Side-chain changes in a minibinder against HPr kinase/phosphorylase

The target is an HPr kinase/phosphorylase C-terminal domain-containing protein from Bacillota.

Target sequence: MLQLHSSLIDFQGQGLMFLGPSGIGKTTQAELWNRYRDALIINGDIVFVQEKEDCFLGWGTPWHGSSPYCENASVPVKALVVLKQAPENSIRELTGFEKVTAVSNSVFYPQWLENGMELCLETLDHLLTRLPVYELRCRPDEEAVKLTEETIFH

Starting binder sequence: QSEVEEVKEQIEENEREIEEAKREMERLEEEARRRGSSPEIIRAIRELQRRLIRLFLQLKQNMRWLAAHQ

Predicted complex (target, then binder):
Amino acid sequence: MLQLHSSLIDFQGQGLMFLGPSGIGKTTQAELWNRYRDALIINGDIVFVQEKEDCFLGWGTPWHGSSPYCENASVPVKALVVLKQAPENSIRELTGFEKVTAVSNSVFYPQWLENGMELCLETLDHLLTRLPVYELRCRPDEEAVKLTEETIFH
Amino acid sequence: QSEVEEVKEQIEENEREIEEAKREMERLEEEARRRGSSPEIIRAIRELQRRLIRLFLQLKQNMRWLAAHQ
């Protein structure tokens, strides 16, 4: 199971993850989707990603600070969105080096597990191969939510 | 030579390897745009992806070690 520094929302049964450094607006973006699209916020800070045969399940935090509802809350991940702050809203899909770099920077490396690096590598390789990753350069507003929705959920 | 300096050297080598893999991936992606994605190009890009993941995880590990020992 991968651990990422990310927020996670459930929009109509599909998960969207927002990645980026501390303070970039991961929680703020999740709150905007809750406000403007009624998305459920699964977690605002850390997401656990579980690889399944046909999908990747995003989990809030199965044992930290959660009610029973949070512990049972999971959603198939539709896409990952890397956040940048900008005065103009824009979104593009990341490929290649940019895709690997953007997601890998958010991964918590599990040093306590024997073979932890190899397990992390395999899951992250599969995730990067199967899931789209976008860069959203944005203001914290509804226009950014609308743009992201149109790009990912069209 | 101290352990700190050895880890710093490993970081520099790791960063050089990352830059090399970046350039190679960019080349392969450009070729795919011009000529289409053959199975060989797809496999090569996937191998570079795996190499880059390993390099980034190693870099993060070494950076954490260095931060803890300074």

All structures and outcomes here are computed predictions, and none is measured.

The first design changes the binder by L52I, R54W and L57M, all in helix 2. At the start, L52 rests on target F97, R54 pairs with target E118 and touches L121, and L57 sits among target Y109, M117, C120 and L121. According to the prediction, the binder is about as good as before at holding the target, so the start remains the running best. I52 adds target V100, M57 keeps the leucine's partners, and W54 loses the salt bridge, which may be dispensable or offset by the added packing.

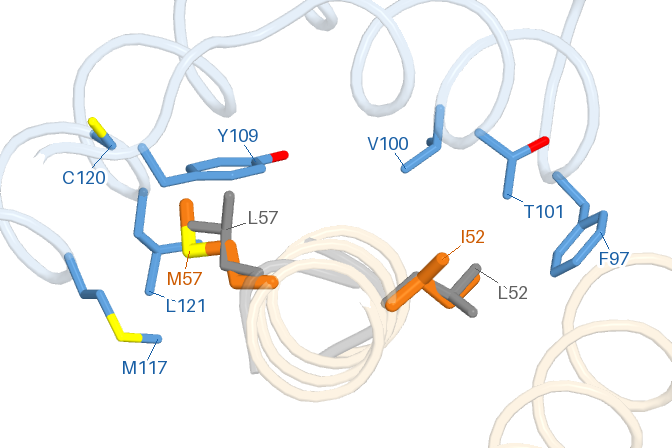
L57M and L52I near target F97, V100, Y109 and M117, with old side chains gray, new ones orange and target residues blue. Here and below, any dashes link polar atoms that lie close in one sampled model; the text follows the consensus of the predictions, so the two can differ.

The next design makes L52Y, L57F and Q61M, replacing the same leucines and a glutamine that lies against target Y109. As I read the prediction, this is a large loss for binding. The binder has no reliable placement, so contacts cannot say which change is responsible.

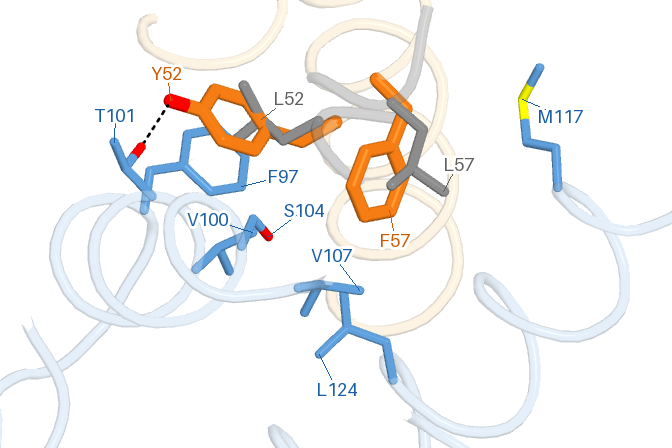
L57F and L52Y with target F97, V100, V107 and M117.

I53A, R54K and Q61S alter the residue nestled among target L121, L124, D125 and L128, along with the partners of target E118 and Y109. For predicted binding, the set is strongly detrimental. A53 reaches only target L124, K54 forms no salt bridge, and S61 turns to target Q111. Alanine probably leaves the leucine-rich patch underfilled, though its effect is not isolated.

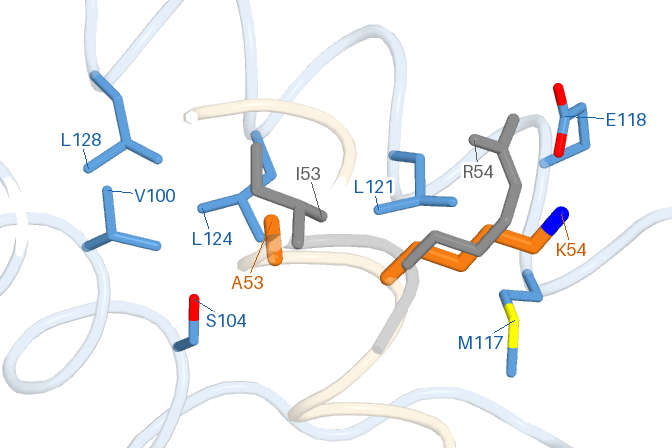
I53A and R54K beside target E118, L121, L124 and L128.

E29R, Q49F and F56Y come next. E29, in helix 1, hydrogen-bonds to the backbone of target G96; Q49 bonds to target D125 and T129 while touching V100 and L128; F56 covers target F97, T101 and S104. Following these changes, the modelled complex shows severely impaired binding. The binder sits differently, with R29 and F49 near target Y109, and Y56 on target L121 and E122. Losing the glutamine's hydrogen bonds may remove an anchor for the original orientation.

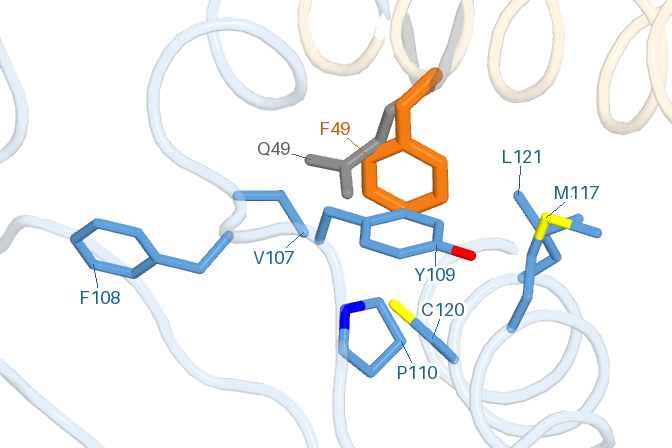
Q49F near target F108, Y109, P110 and M117, with the old binder laid onto the new pose.

Another design combines I18K, F56W and L57I. I18 and F56 both touch target F97, while L57 occupies the patch around target M117. Edited this way, the binder is expected to bind far less strongly. No dependable arrangement emerges; a charge beside the target's aromatic ring or extra bulk at binder position 56 could contribute.

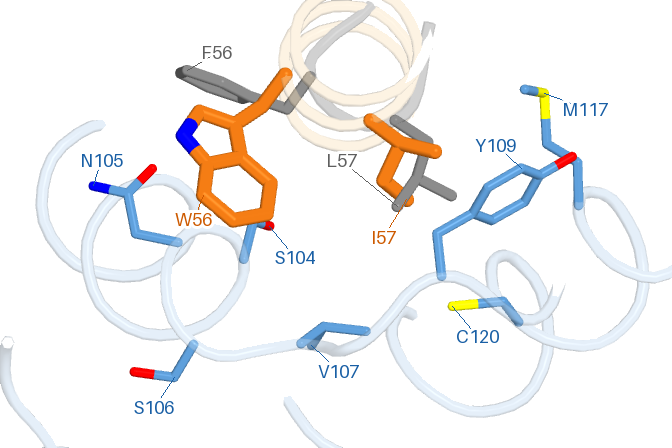
F56W and L57I near target S104, N105, Y109 and M117, with the variant laid onto the earlier design's pose.

L52I, F56V, L57F and M63Q revisit the residues facing target F97, S104 and M117, plus a methionine with no stable target contact. This sequence is predicted to bind more tightly and becomes the running best, carrying all four changes forward. I52 spans target F97 and V100, V56 meets target S104 and N105, and F57 gains target V107 and L124 while leaving L121. A smaller residue beside a larger one may fit this surface better, but no single change can take the credit.

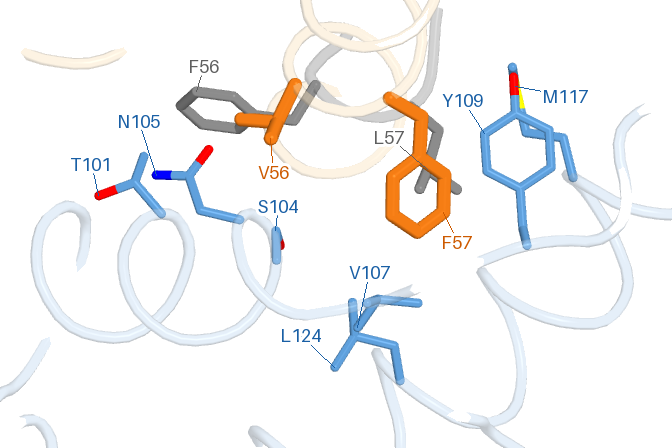
L57F and F56V among target S104, N105, V107, Y109 and L124.

On that background come Q10R, F57L and K60M. Q10 has no regular partner, F57 fills the patch between target V107 and L124, and K60 hydrogen-bonds to the backbone of target N105 and V107. The prediction makes the binder neither clearly better nor worse at holding the target, and the running best stands. L57 gives up target C120 and L124, and M60 only leans on target N105. The contacts do not explain why these losses cost so little.

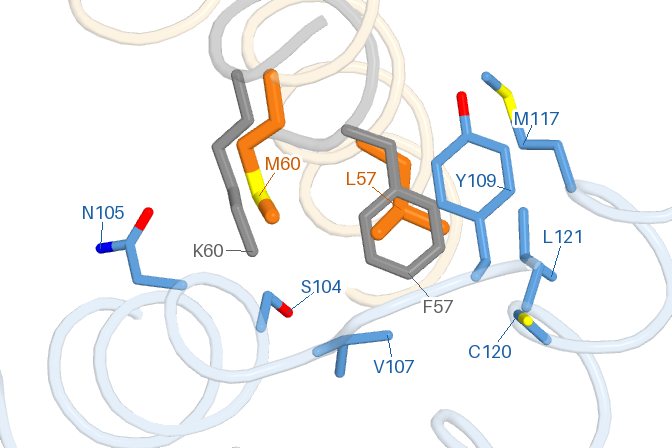
F57L and K60M with target N105, V107, Y109 and M117.

R50Y, V56L and Q58F replace an arginine salt-bridged to target E122 and D125, the valine on target S104 and N105, and a glutamine on target M117. I read this as a non-event for predicted binding, and the changes are not kept. Y50 lies along target L121, E122 and D125, L56 shifts to target T101, and F58 stays on target M117. Tyrosine packing may compensate for the lost charge pairing.

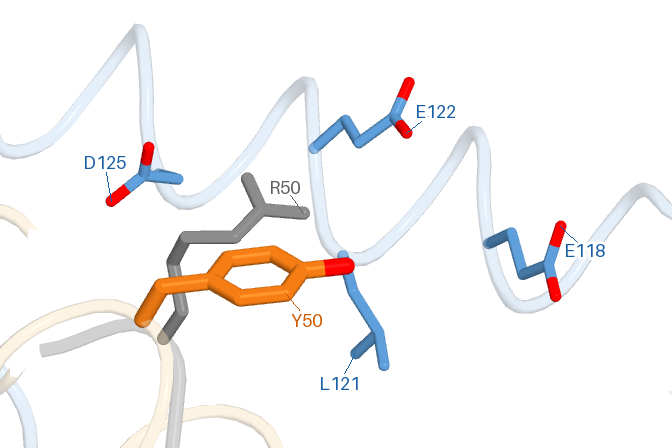
R50Y beside target L121, E122 and D125.

In the design with M25L, R46Q and R50V, the old methionine touches target G96 and F97, and both arginines pair with target D125. As far as computed binding goes, the combination is very harmful. The binder's position becomes uncertain, plausibly because both positive charges facing that aspartate disappear together.

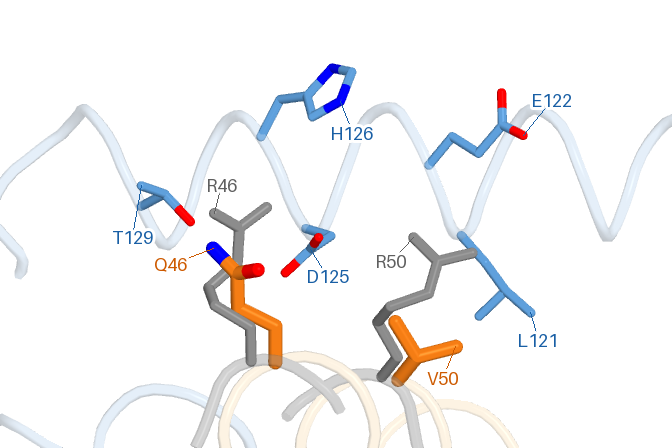
R50V and R46Q with target E122, D125 and T129.

R50Q, V56I, F57Y and Q61V run along helix 2, where the old residues meet target D125, S104, V107 and Y109 respectively, among others. Afterwards the modelled complex shows essentially unchanged binding, leaving the running best in place. Q50 hydrogen-bonds to target D125, I56 touches target T101 and S104, Y57 meets target Y109, M117 and L121, and V61 has no lasting contact. A new bond from binder R64 to the backbone of target Y109 may offset the one Q61 made to that residue.

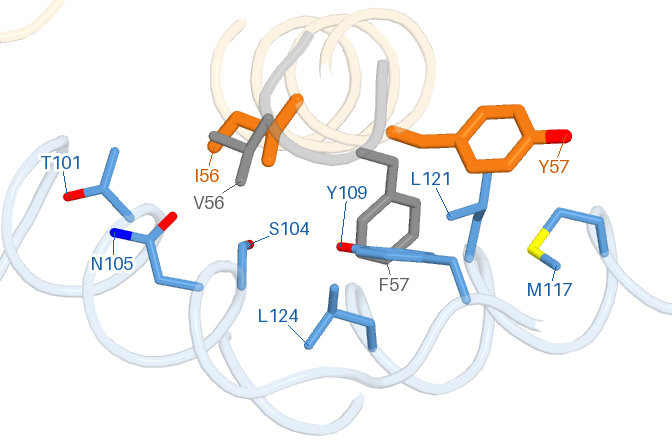
F57Y and V56I near target T101, S104, Y109 and M117.

Next are Q49F, I53V, R54E and K60N. Q49 and I53 sit around target D125 and L128, R54 pairs with target E118, and K60 holds the backbone of target N105 and V107. With these changes, the binder is expected to bind much less strongly. It cannot be placed reliably. Lost hydrogen bonds at binder position 49 and a glutamate facing target E118 are both plausible causes.

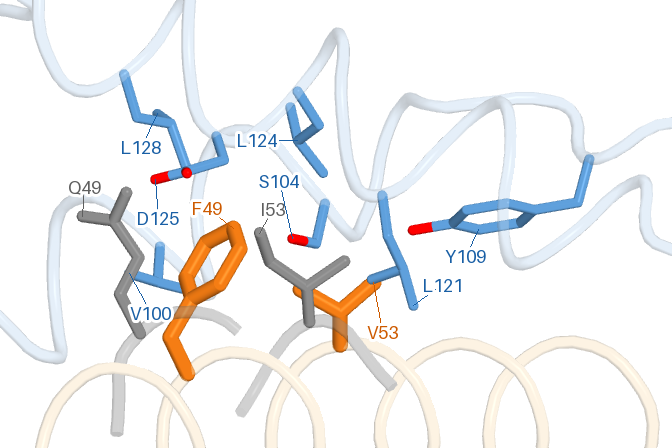
I53V and Q49F with target V100, L124, D125 and L128.

E29S, Q49M and I52N replace the hydrogen-bonding partners of target G96, D125 and T129, and the isoleucine on target F97 and V100. The resulting sequence is predicted to bind far more loosely. There is no trustworthy structure to inspect, but methionine cannot reproduce the glutamine's bonds, and asparagine is probably a poor match for a nonpolar patch.

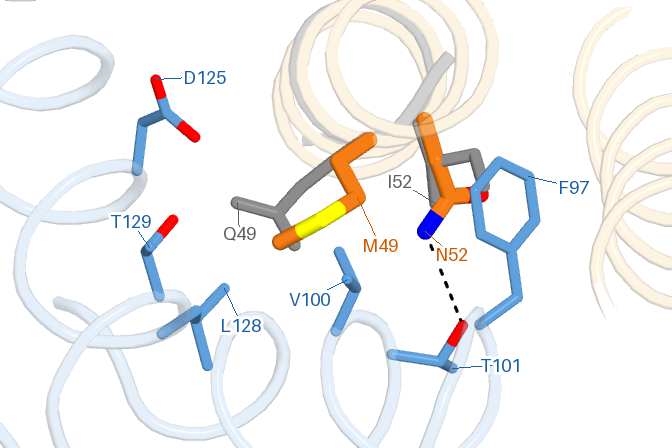
Q49M and I52N with target F97, V100, D125 and T129.

K22R, E29D and K60Q act on a lysine lying against target F97 and on the residues bonded to the target backbone at G96, N105 and V107. According to the prediction, the binder holds the target about as well, and nothing is carried forward. R22 keeps target F97, D29 only grazes target G96, and Q60 retains the bond to target N105. The lost backbone bonds appear to matter little.

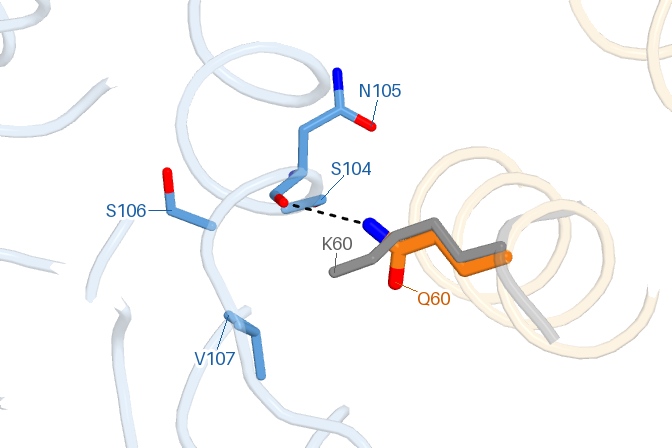
K60Q beside target S104, N105, S106 and V107.

I18L, E29M and L48V change another residue on target F97, the glutamate bonded to target G96, and a leucine without a consistent partner. The way I see it, this is a gain for predicted binding, and the design becomes the running best with all three changes. L18 stays on target F97, V48 still has no partner, and M29 lies across target T95 and G96. Packing may suit this loop better than a hydrogen bond does, although the other changes could contribute.

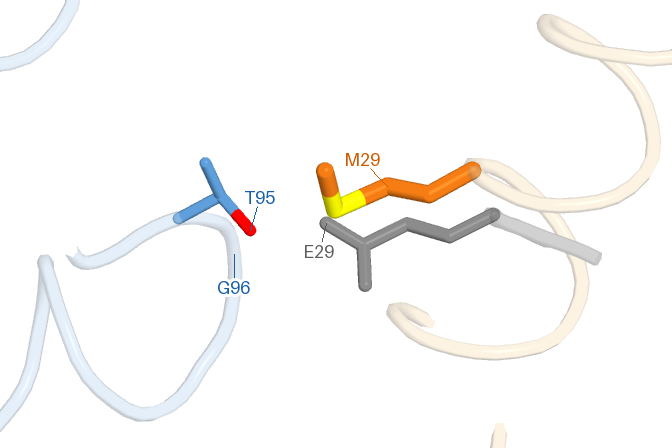
E29M beside target T95 and G96.

From there, a design adds Q10R, A44Q, K60M and Q61R. Q10 and A44 make no persistent target contact, K60 bonds to target N105 and V107, and Q61 bonds to target Y109. For modelled binding the set is roughly neutral, and it is not kept. M60 rests on target N105, while R61 merely brushes target Y109, Q111 and M117. The hydrogen bonds at this end again seem optional.

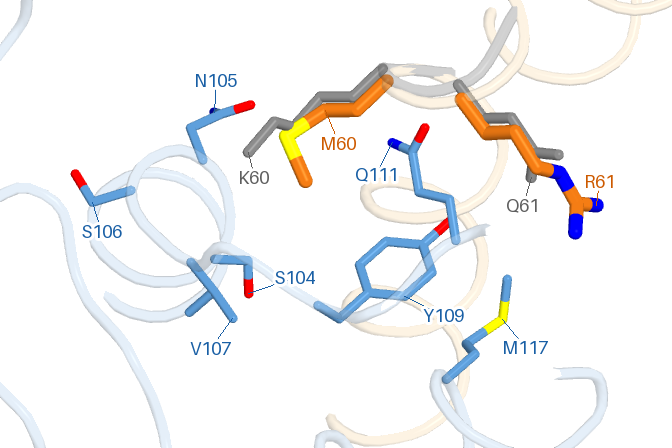
K60M and Q61R near target N105, V107, Y109 and Q111.

K22R, F57L and R64Q replace the lysine on target F97, the ring reaching target C120 and L124, and an arginine that skims target Q111. Following these changes, the complex shows much the same computed binding, so the running best stays. R22 keeps its partner, L57 loses target C120 and L124, and Q64 hydrogen-bonds to target Q111. Leucine is tolerated once more, suggesting that the ring is not essential.

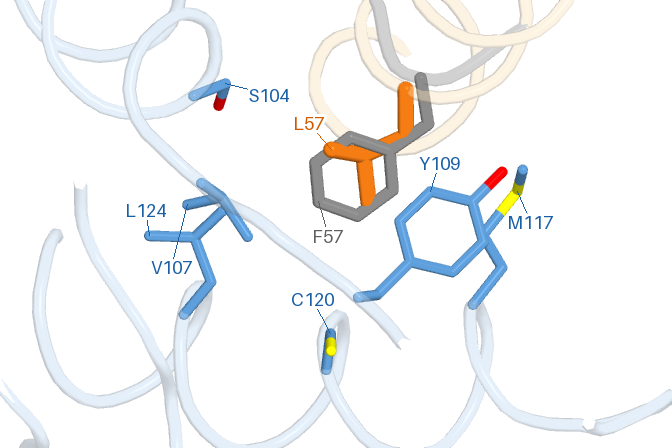
F57L among target V107, Y109, M117, C120 and L124.

Another design makes M29F, R46K, V56T and K60H. M29 covers target T95 and G96, R46 engages target D125 and T129, and V56 and K60 both meet target N105. So edited, the binder is predicted to bind far less strongly. No clear binding mode remains, leaving the cause open; lysine may fail to reproduce the arginine's bonding geometry.

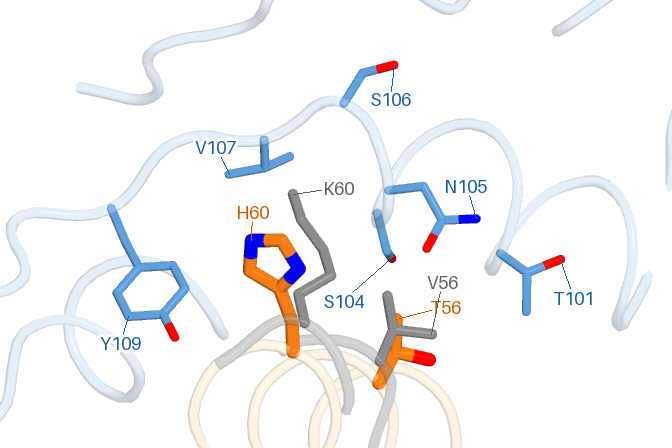
K60H and V56T with target T101, S104, N105 and V107.

M29I, R46Y, R50E and Q61F replace that same methionine, both arginines on target D125, and the glutamine bonded to target Y109. This sequence binds much more loosely in the prediction. The binder relocates, putting I29 on target W112 and L113 and F61 on target G96, F97 and V100, while Y46 and E50 find no stable partners. Swapping positive charge for negative probably disfavors the original site beside the target's acidic residues.

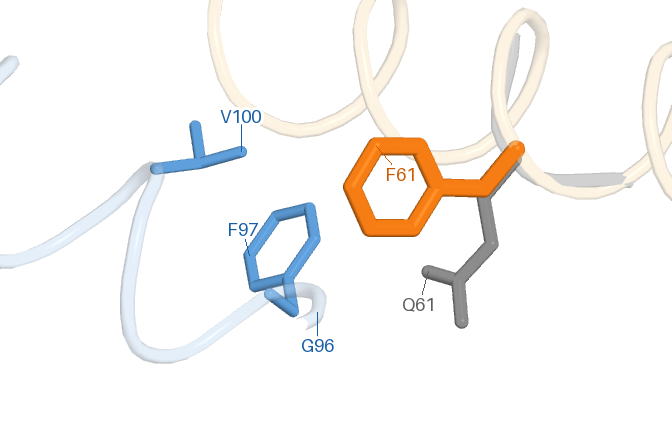
Q61F near target G96, F97 and V100, with the old binder laid onto the new pose.

A21K, K22I, M25Q and Q49S alter the helix 1 residues around target F97, which A21 only just reaches, and the glutamine bonded to target D125 and T129. According to the prediction, they make the binder far worse at holding the target. Its placement is unresolved. Serine may be too short to replace the glutamine, and the surface facing target F97 changes at the same time.

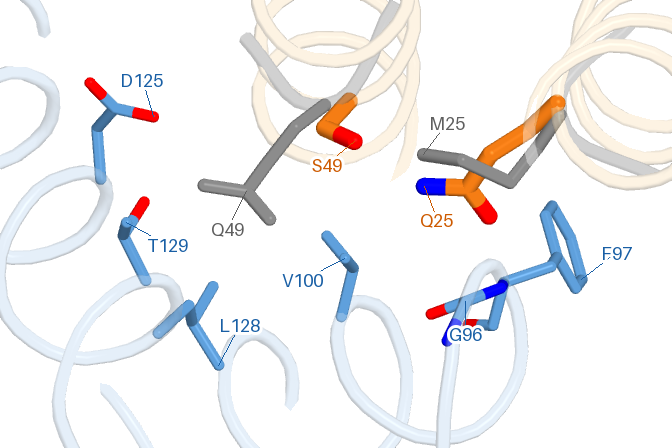
Q49S and M25Q near target G96, F97, D125 and T129, with the variant laid onto the earlier design's pose.

The best design overall carries I18L, E29M, L48V, L52I, F56V, L57F and M63Q. Its interface is confidently modelled, and its predicted binding is far better than the start's.

Final binder sequence: QSEVEEVKEQIEENERELEEAKREMERLMEEARRRGSSPEIIRAIREVQRRIIRLVFQLKQNQRWLAAHQ

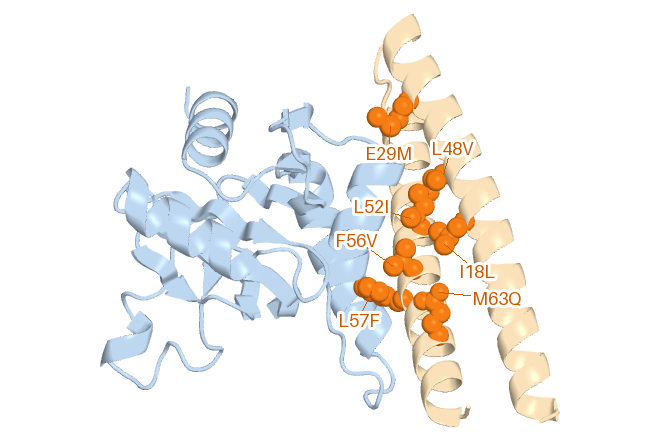
The whole final complex, with the target pale blue, the binder pale orange and side chains that differ from the start as orange spheres.

The predictions favor a binder whose helix 2 presents Q49 and R46 to target D125 and T129, with I53 filling the space among target L121, L124 and L128. Every design that changes one of these binder residues, or M25 beside target G96, fares far worse, although always with other changes present. Nonpolar packing surrounds this center: binder L18 and I52 on target F97, M29 on target T95 and G96, an aliphatic residue at position 56 near target T101 and S104, and phenylalanine or leucine at 57 against target Y109 and M117.

Binder positions 50, 54, 58, 60 and 61 appear more forgiving, each accepting some replacement with little predicted effect. The predictions argue against removing both arginines facing target D125, shrinking binder I53, or introducing acidic residues opposite the target's E118 and D125. Designs with a charged or polar replacement at binder position 18 or 52, or with tyrosine, tryptophan or threonine at 56, also fare poorly, though none of those changes is tested alone.